# Side-chain substitutions in a minibinder against a HicB-like antitoxin

The site on this target, a bacterial HicB-like antitoxin domain-containing protein, posed a problem of mixed chemistry. Acidic side chains and exposed backbone lay beside nonpolar patches, so a binder had to cover hydrophobic surface without stranding polar groups. The starting design, a 72-residue minibinder, met the site mainly with its first and third helices and a loop.

Target sequence: MKRKKKIKKNIFNYTVIFEPAKEGGFIIHVPALPGCHTQGETLDEAYQMAQDAIYGYIKTLQQMRKEVPIEVGDSIVARIPVKI

Starting binder sequence: MMTLKEFRKLKKMMKKAVKKYLKSGDEEEFEEFVEEAAKYLREHLDDDPEALYIAAYGMLRNLRDKIREALQ

Structure prediction before any mutation:
């Protein structure tokens, strides 16, 4: 059971992929939100930039009166080796 | 996928655009900047064009709000 401390009702969870860049830092994309990409110089900054990017994307969808994609259940991300 | 260099260029372009918009107050100009940012995204990403427009709009609205708050 979660803590009884009051929490905002409109918290949505999205899977975020952090890709390390060669020059340092991270490039980010959000599978459930097409075109939602951003970057950060550190992992902590990239995490914050992802929150901002998702927020802006969702607010824009709402402003345009479009449906907001929602991830159902817990997503799993894996790296699968394939012999070709 | 966009490189960090390409992201930094886009961010610089958008900052310049938002500062101009905040001086003019011209909503049509803001829309033009969204189209420019969306075009830049389409040159570097294969996502659906409408999705890239939404992403560009979201980036510019976030930046507008941040700069507007900093000017208070």
């Amino acid at each position: 059971m979660k803590r009884k401390k009051k929490i905002k009702k409109n918290i949505f969870n999205y899977t975020v992929i952090f890709e390390p860049a060669k020059e340092g830092g991270f490039i980010i994309h959000v599978p459930a939100l097409p075109g939602c990409h951003t970057q950060g110089e550190t992992l902590d900054e990239a995490y914050q930039m992802a929150q901002d990017a998702i927020y802006g994307y969702i607010k824009t969808l709402q402003q345009m009166r479009k449906e907001v994609p929602i991830e159902v259940g817990d997503s799993i991300v894996a790296r699968i080796p394939v012999k070709i | 996928m966009m490189t960090l260099k390409e992201f930094r260029k886009l961010k610089k372009m958008m900052k310049k655009a938002v500062k101009k918009y905040l001086k003019s107050g011209d909503e049509e100009e803001f829309e033009e900047f969204v189209e420019e940012a969306a075009k830049y995204l389409r040159e570097h990403l294969d996502d659906d064009p409408e999705a890239l427009y939404i992403a560009a709009y979201g980036m510019l609205r976030n930046l507008r709000d941040k700069i507007r708050e900093a000017l208070q």

All structures and effects below came from a structure prediction model, and none was confirmed by experiment. Each candidate was made from, and compared with, the best design so far. All substitutions were in the binder.

## Candidate 1: L4->R

Binder L4, in the first helix, lay against target A21, E23, I27 and Q39. With arginine there, the candidate scored above the starting design and became the best design so far. R4 kept those contacts, hydrogen-bonded to target Q39 and the G24 backbone, and bonded to target E23 through its own backbone. It also took over the salt bridge to target E41 from binder R8. Because that bridge merely changed hands, the gain probably came from hydrogen bonding in a polar patch that leucine could only cover.

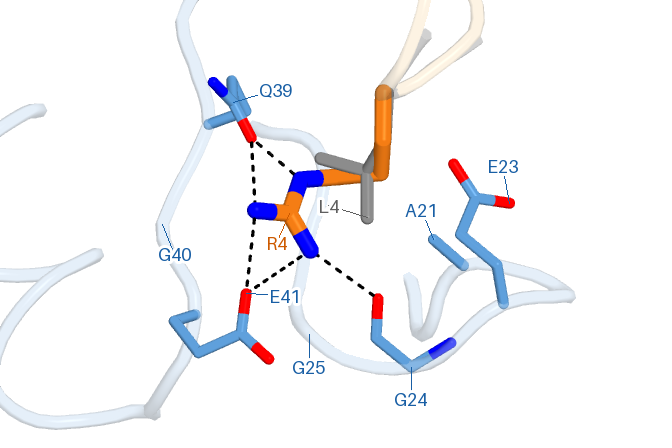
L4->R beside target E23, G24, Q39 and E41, with the old side chain gray, the new one orange and target residues blue. Each close-up shows one of several predicted models, with close polar atoms joined by dashes; the text goes by what most predictions agree on, which may be fewer bonds.

## Candidate 2: Y57->H + N62->V + R64->K

In the third helix, binder Y57 touched target T60 and M64 and hydrogen-bonded to Q63. Binder N62 bonded to the target D52 backbone, and R64 had no stable partner. The predicted effect was neutral, and the substitutions were dropped. H57 hydrogen-bonded to target T60, V62 rested against D52, and K64 stayed free. The original hydrogen bonds were apparently dispensable or compensated.

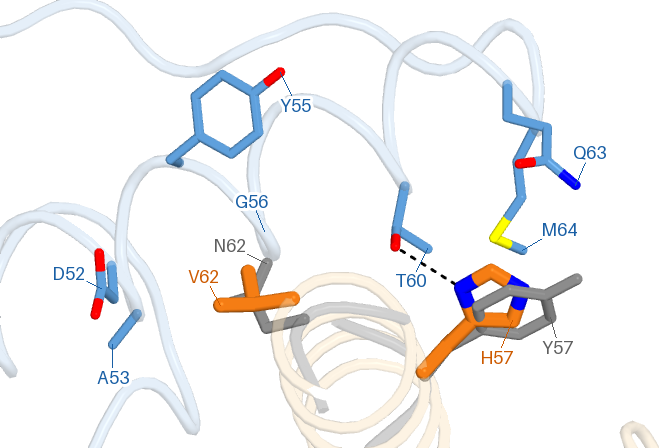
Y57->H and N62->V near target D52, T60, Q63 and M64.

## Candidate 3: A51->K + Y57->E + R61->M

Binder A51 contacted target P34, Y57 contacted target T60, Q63 and M64, and R61 lay along target K59 while hydrogen-bonding to Q63. This combination underperformed in silico and was discarded. K51 still met target P34 and E57 kept only T60, while M61 grazed T60 and Q63. Binder Y53 also lost target M64. New charges beside largely uncharged surface may have been costly, but no single substitution could be blamed.

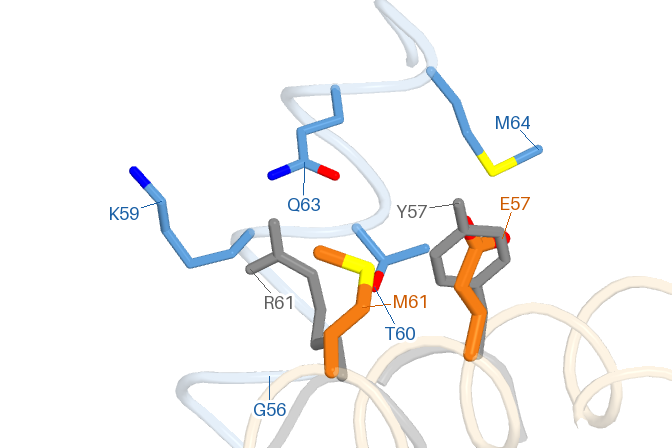
R61->M and Y57->E near target K59, T60, Q63 and M64.

## Candidate 4: E28->K + A51->S + R61->L

Binder E28, in the second helix, had no lasting target contact, whereas A51 touched target P34 and R61 engaged target K59 and Q63. The candidate scored level with the best design so far and was not kept. K28 remained free, S51 preserved the contact with target P34, and L61 only brushed T60 and Q63. Neither binder position 57 nor 61 now hydrogen-bonded to target Q63, suggesting that those bonds contributed little.

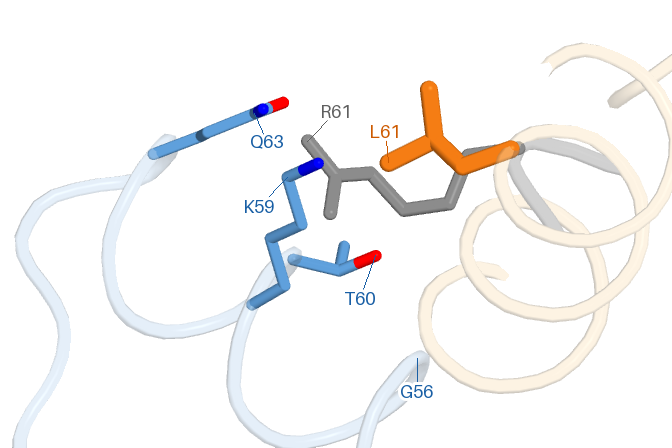
R61->L beside target K59, T60 and Q63.

## Candidate 5: D47->N + E50->S + M59->K

Binder D47, in the loop before the third helix, hydrogen-bonded to target H37 and the G35 backbone. Binder E50 formed a salt bridge with target K66, and M59 skimmed target H37. The predicted effect was strongly negative, and the candidate was rejected. No reliable pose emerged, so new contacts could not be assigned. Removing two acids and adding a lysine may have upset the charge pairing near target K66.

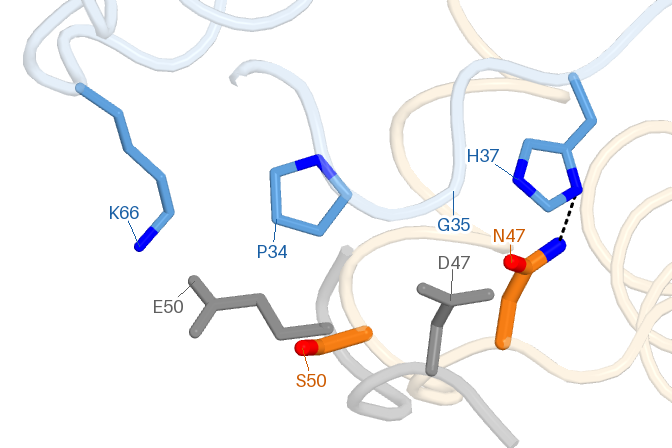
D47->N and E50->S with target P34, G35, H37 and K66.

## Candidate 6: F7->M + I54->L + A55->R

Binder F7 covered target H37, T38 and Q39. Binder I54 sat against target Y57, T60 and L61, and A55 also met target Y57. The candidate scored far below the best design so far and was set aside. The model could not place it with confidence. A long, charged arginine plausibly did not fit where alanine had met an aromatic ring, although the two changes in hydrophobic shape could also have mattered.

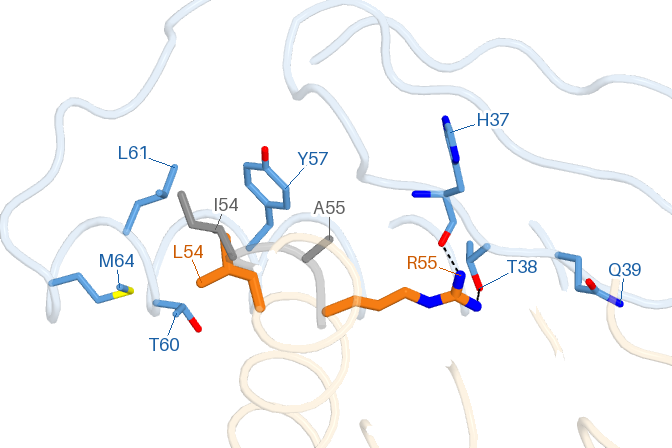
I54->L and A55->R near target H37, Y57, T60 and L61.

## Candidate 7: F7->R + R8->K + N62->S

Binder F7 lay across target H37, T38 and Q39, R8 only grazed Q39, and N62 bonded to the target D52 backbone. The candidate underperformed in silico by a wide margin and was discarded. R7 formed a salt bridge with target E41 and touched Q39, but left H37 and T38. K8 had no stable partner, S62 kept the bond to target D52, and binder R4 lost target A21 and I27. Losing the phenyl ring was the likeliest cause, as the other substitutions changed little locally.

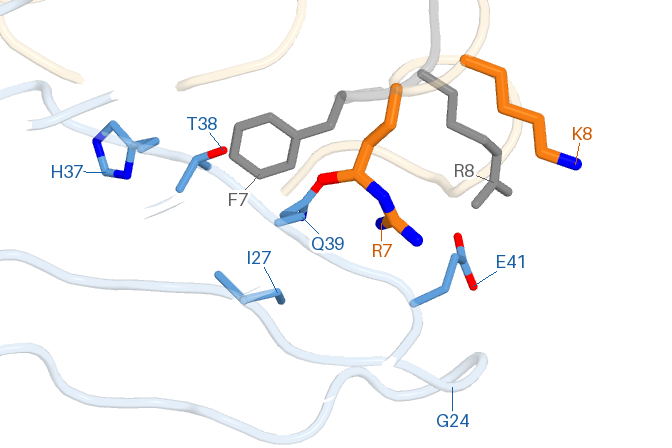
F7->R and R8->K near target H37, T38, Q39 and E41.

## Candidate 8: L45->M + A55->E + Y57->I

Binder L45, in the loop, touched target H37, and A55 touched target Y57. The binder's own Y57 contacted target T60, Q63 and M64. The predicted effect was large and negative, so none of the substitutions was retained. No dependable complex was obtained. As in candidate 6, a larger, charged residue had replaced A55. This suggested that the position had little tolerance for bulk or charge, though neither candidate isolated it.

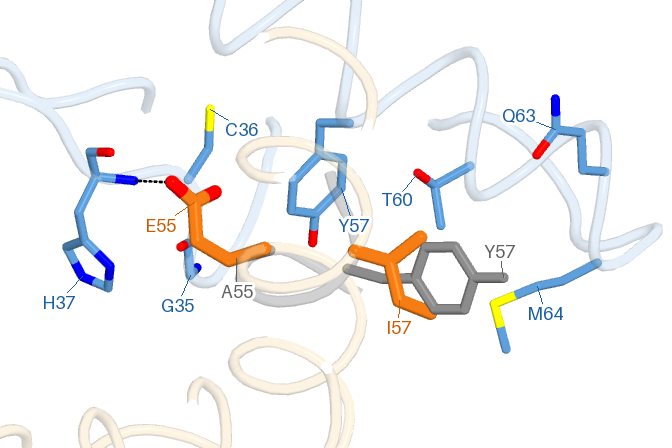
A55->E and Y57->I near target H37, Y57, T60 and M64.

## Candidate 9: M59->F

Binder M59, in the third helix, made only glancing contact with target H37. Phenylalanine scored on a par with methionine and was not adopted. F59 reached target A53, so a larger nonpolar group fitted, but the added contact was perhaps too small to matter.

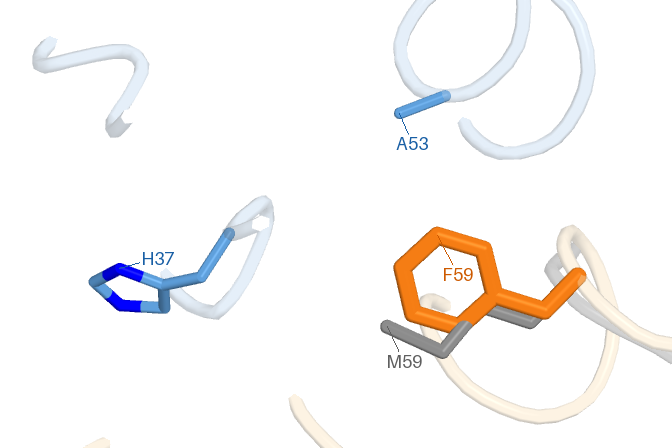
M59->F beside target H37 and A53.

## Candidate 10: M1->G + Y57->S + N62->V

Binder M1 rested on target I27 and H29, Y57 engaged target T60, Q63 and M64, and N62 bonded to the target D52 backbone. Performance in silico was essentially unchanged, and the candidate was not kept. G1 had no steady contact, S57 just reached target T60, and V62 lay against D52. The large side chains at binder positions 1 and 57 thus appeared inessential.

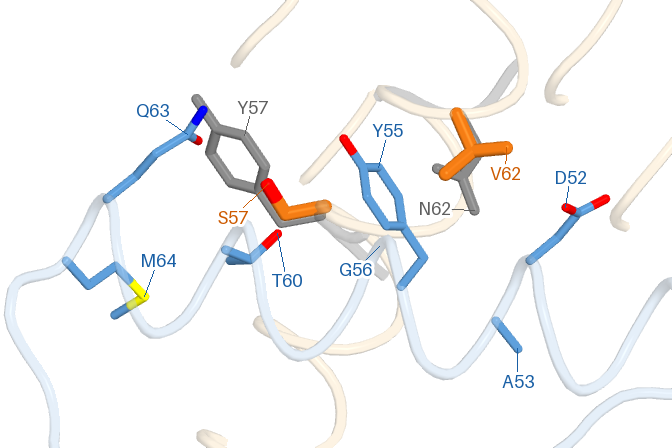
N62->V and Y57->S near target D52, T60, Q63 and M64.

## Candidate 11: R4->Q

Binder R4 touched target A21 and I27, hydrogen-bonded to E23, G24 and Q39, and paired with E41. Glutamine scored about the same, so arginine stayed. Q4 kept the hydrogen bonds and added one to the target G40 backbone. Binder R8 regained target E41, and K11 paired with target E45. Position 4 therefore seemed to need hydrogen bonding more than charge, at least when a neighbor could pair with the acid.

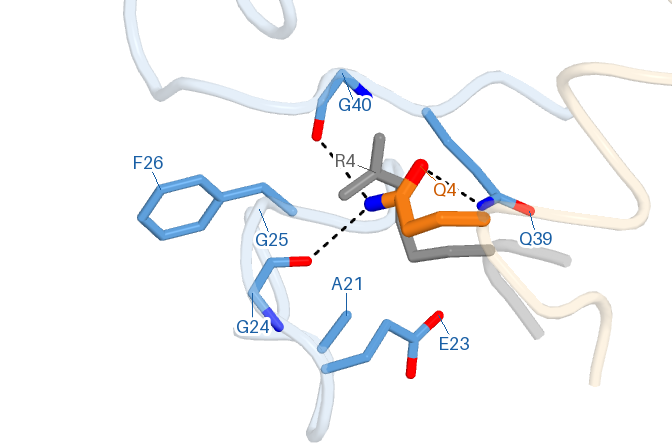
R4->Q among target E23, G24, Q39 and G40.

## Candidate 12: R4->H + F7->I + R61->Q

Binder R4 held its polar network with target E23, G24, Q39 and E41. F7 covered target H37, T38 and Q39, and R61 engaged target K59 and Q63. The candidate scored below the best design so far and was dropped. H4 hydrogen-bonded only to target Q39, I7 touched I27 but lost H37, and Q61 bonded to T60 and Q63. Binder D47 also lost target G35 and H37. The thinner network at position 4 and the reduced coverage of target H37 were both plausible causes.

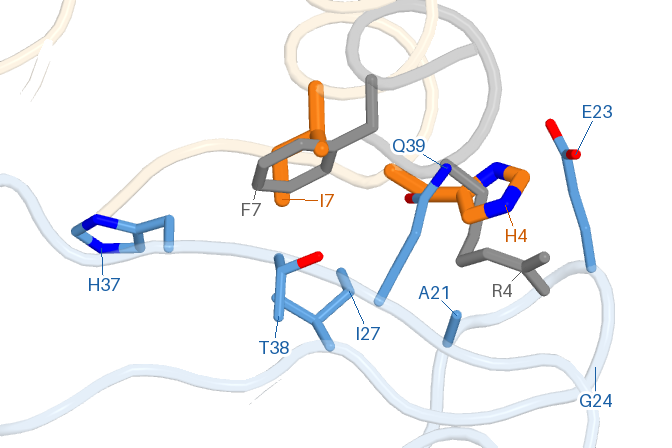
R4->H and F7->I near target E23, G24, I27, H37 and Q39.

## Candidate 13: A51->S + Y57->H + R61->L

Binder A51 touched target P34, Y57 lay on target T60 and M64, and R61 lay on target K59, with both Y57 and R61 hydrogen-bonded to target Q63. The predicted effect was positive, and all three substitutions entered the best design so far. S51 kept target P34, H57 hydrogen-bonded to T60, and L61 lay against K59. Elsewhere, binder F7 reached target M49, R8 paired with E41, and the M2 backbone bonded to Q39, while D47 lost its bond to H37.

Leucine may have suited the aliphatic stem of target K59 by avoiding like charges. However, each substitution had already appeared in a neutral candidate, so the gain could be credited only to the combination.

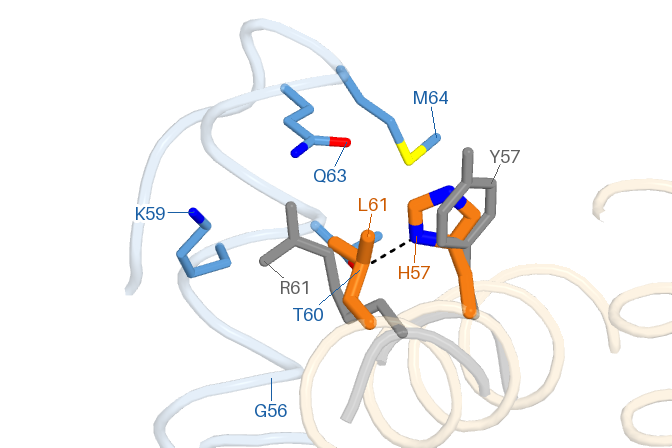
Y57->H and R61->L beside target K59, T60, Q63 and M64.

## Candidate 14: F33->S

Binder F33, in the second helix, had no persistent target contact. The predicted effect of serine was negligible, and it was not carried forward. S33 was likewise off the interface, which probably explained the result. Any cost to the binder's own fold was not established.

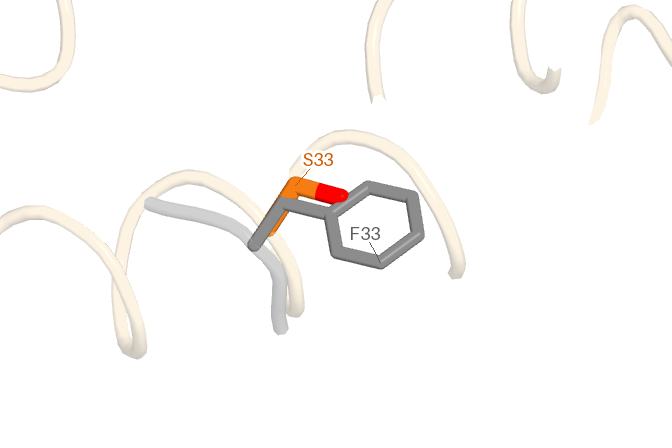
F33->S, with no target residue close enough to be drawn.

## Candidate 15: R8->K

Binder R8 now formed a salt bridge with target E41. Lysine matched arginine in silico, and R8 was retained. K8 made the same bridge, suggesting that either basic side chain could serve.

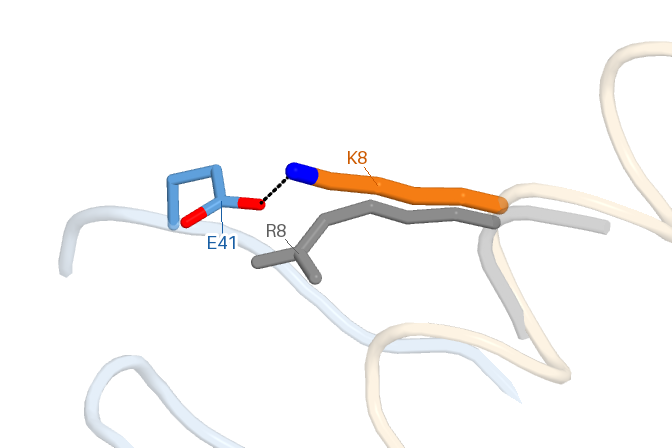
R8->K beside target E41.

## Candidate 16: K39->E + H44->Y + N62->V

Binder K39 and H44, in the second helix, had no stable target partners, while N62 touched target D52 and Y55. The candidate scored level with the best design so far and was not adopted. E39 and Y44 remained free, and V62 touched only target D52. Binder L61 lost target K59 and D65 lost its bond to target Y55, while R4 gained a bond to the target G40 backbone. These shifts were apparently minor or offsetting.

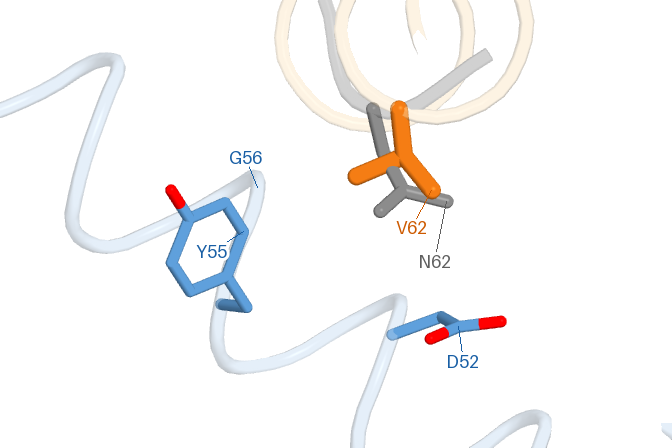
N62->V near target D52, Y55 and G56.

## The resulting design and the target's preferences

The best design overall was candidate 13, carrying L4->R + A51->S + Y57->H + R61->L. It scored above the starting design, and its interface was predicted with confidence.

Final binder sequence: MMTRKEFRKLKKMMKKAVKKYLKSGDEEEFEEFVEEAAKYLREHLDDDPESLYIAAHGMLLNLRDKIREALQ

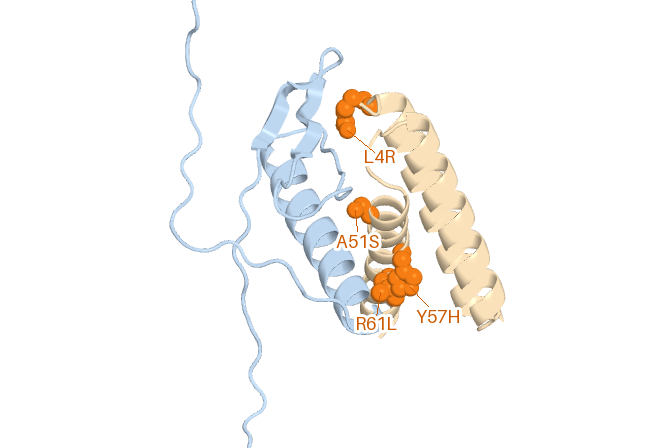
The whole final complex, with the target pale blue, the binder pale orange and the side chains that differ from the start as orange spheres.

In the first helix, the predictions favored a long hydrogen-bonding side chain at binder position 4, arginine or glutamine, facing target E23, G24 and Q39. They also favored a basic residue within reach of target E41 and phenylalanine at position 7, over target H37, T38 and Q39. Every candidate that replaced F7 underperformed, although always with other substitutions present.

In the loop and third helix, the predictions favored retaining binder D47 at the target G35 backbone and E50 opposite target K66. They likewise favored the nonpolar I54 and small A55 against target Y57, though this evidence also came from grouped substitutions. Binder S51, H57 and L61 were favored as a set, against target P34, T60 and K59 respectively. Binder positions 1 and 62, and those tried in the second helix, appeared permissive.

The changes to avoid, on these predictions, were replacing the ring at position 7, placing a large charged residue at 55, and removing the acids at 47 and 50 while adding a lysine at 59.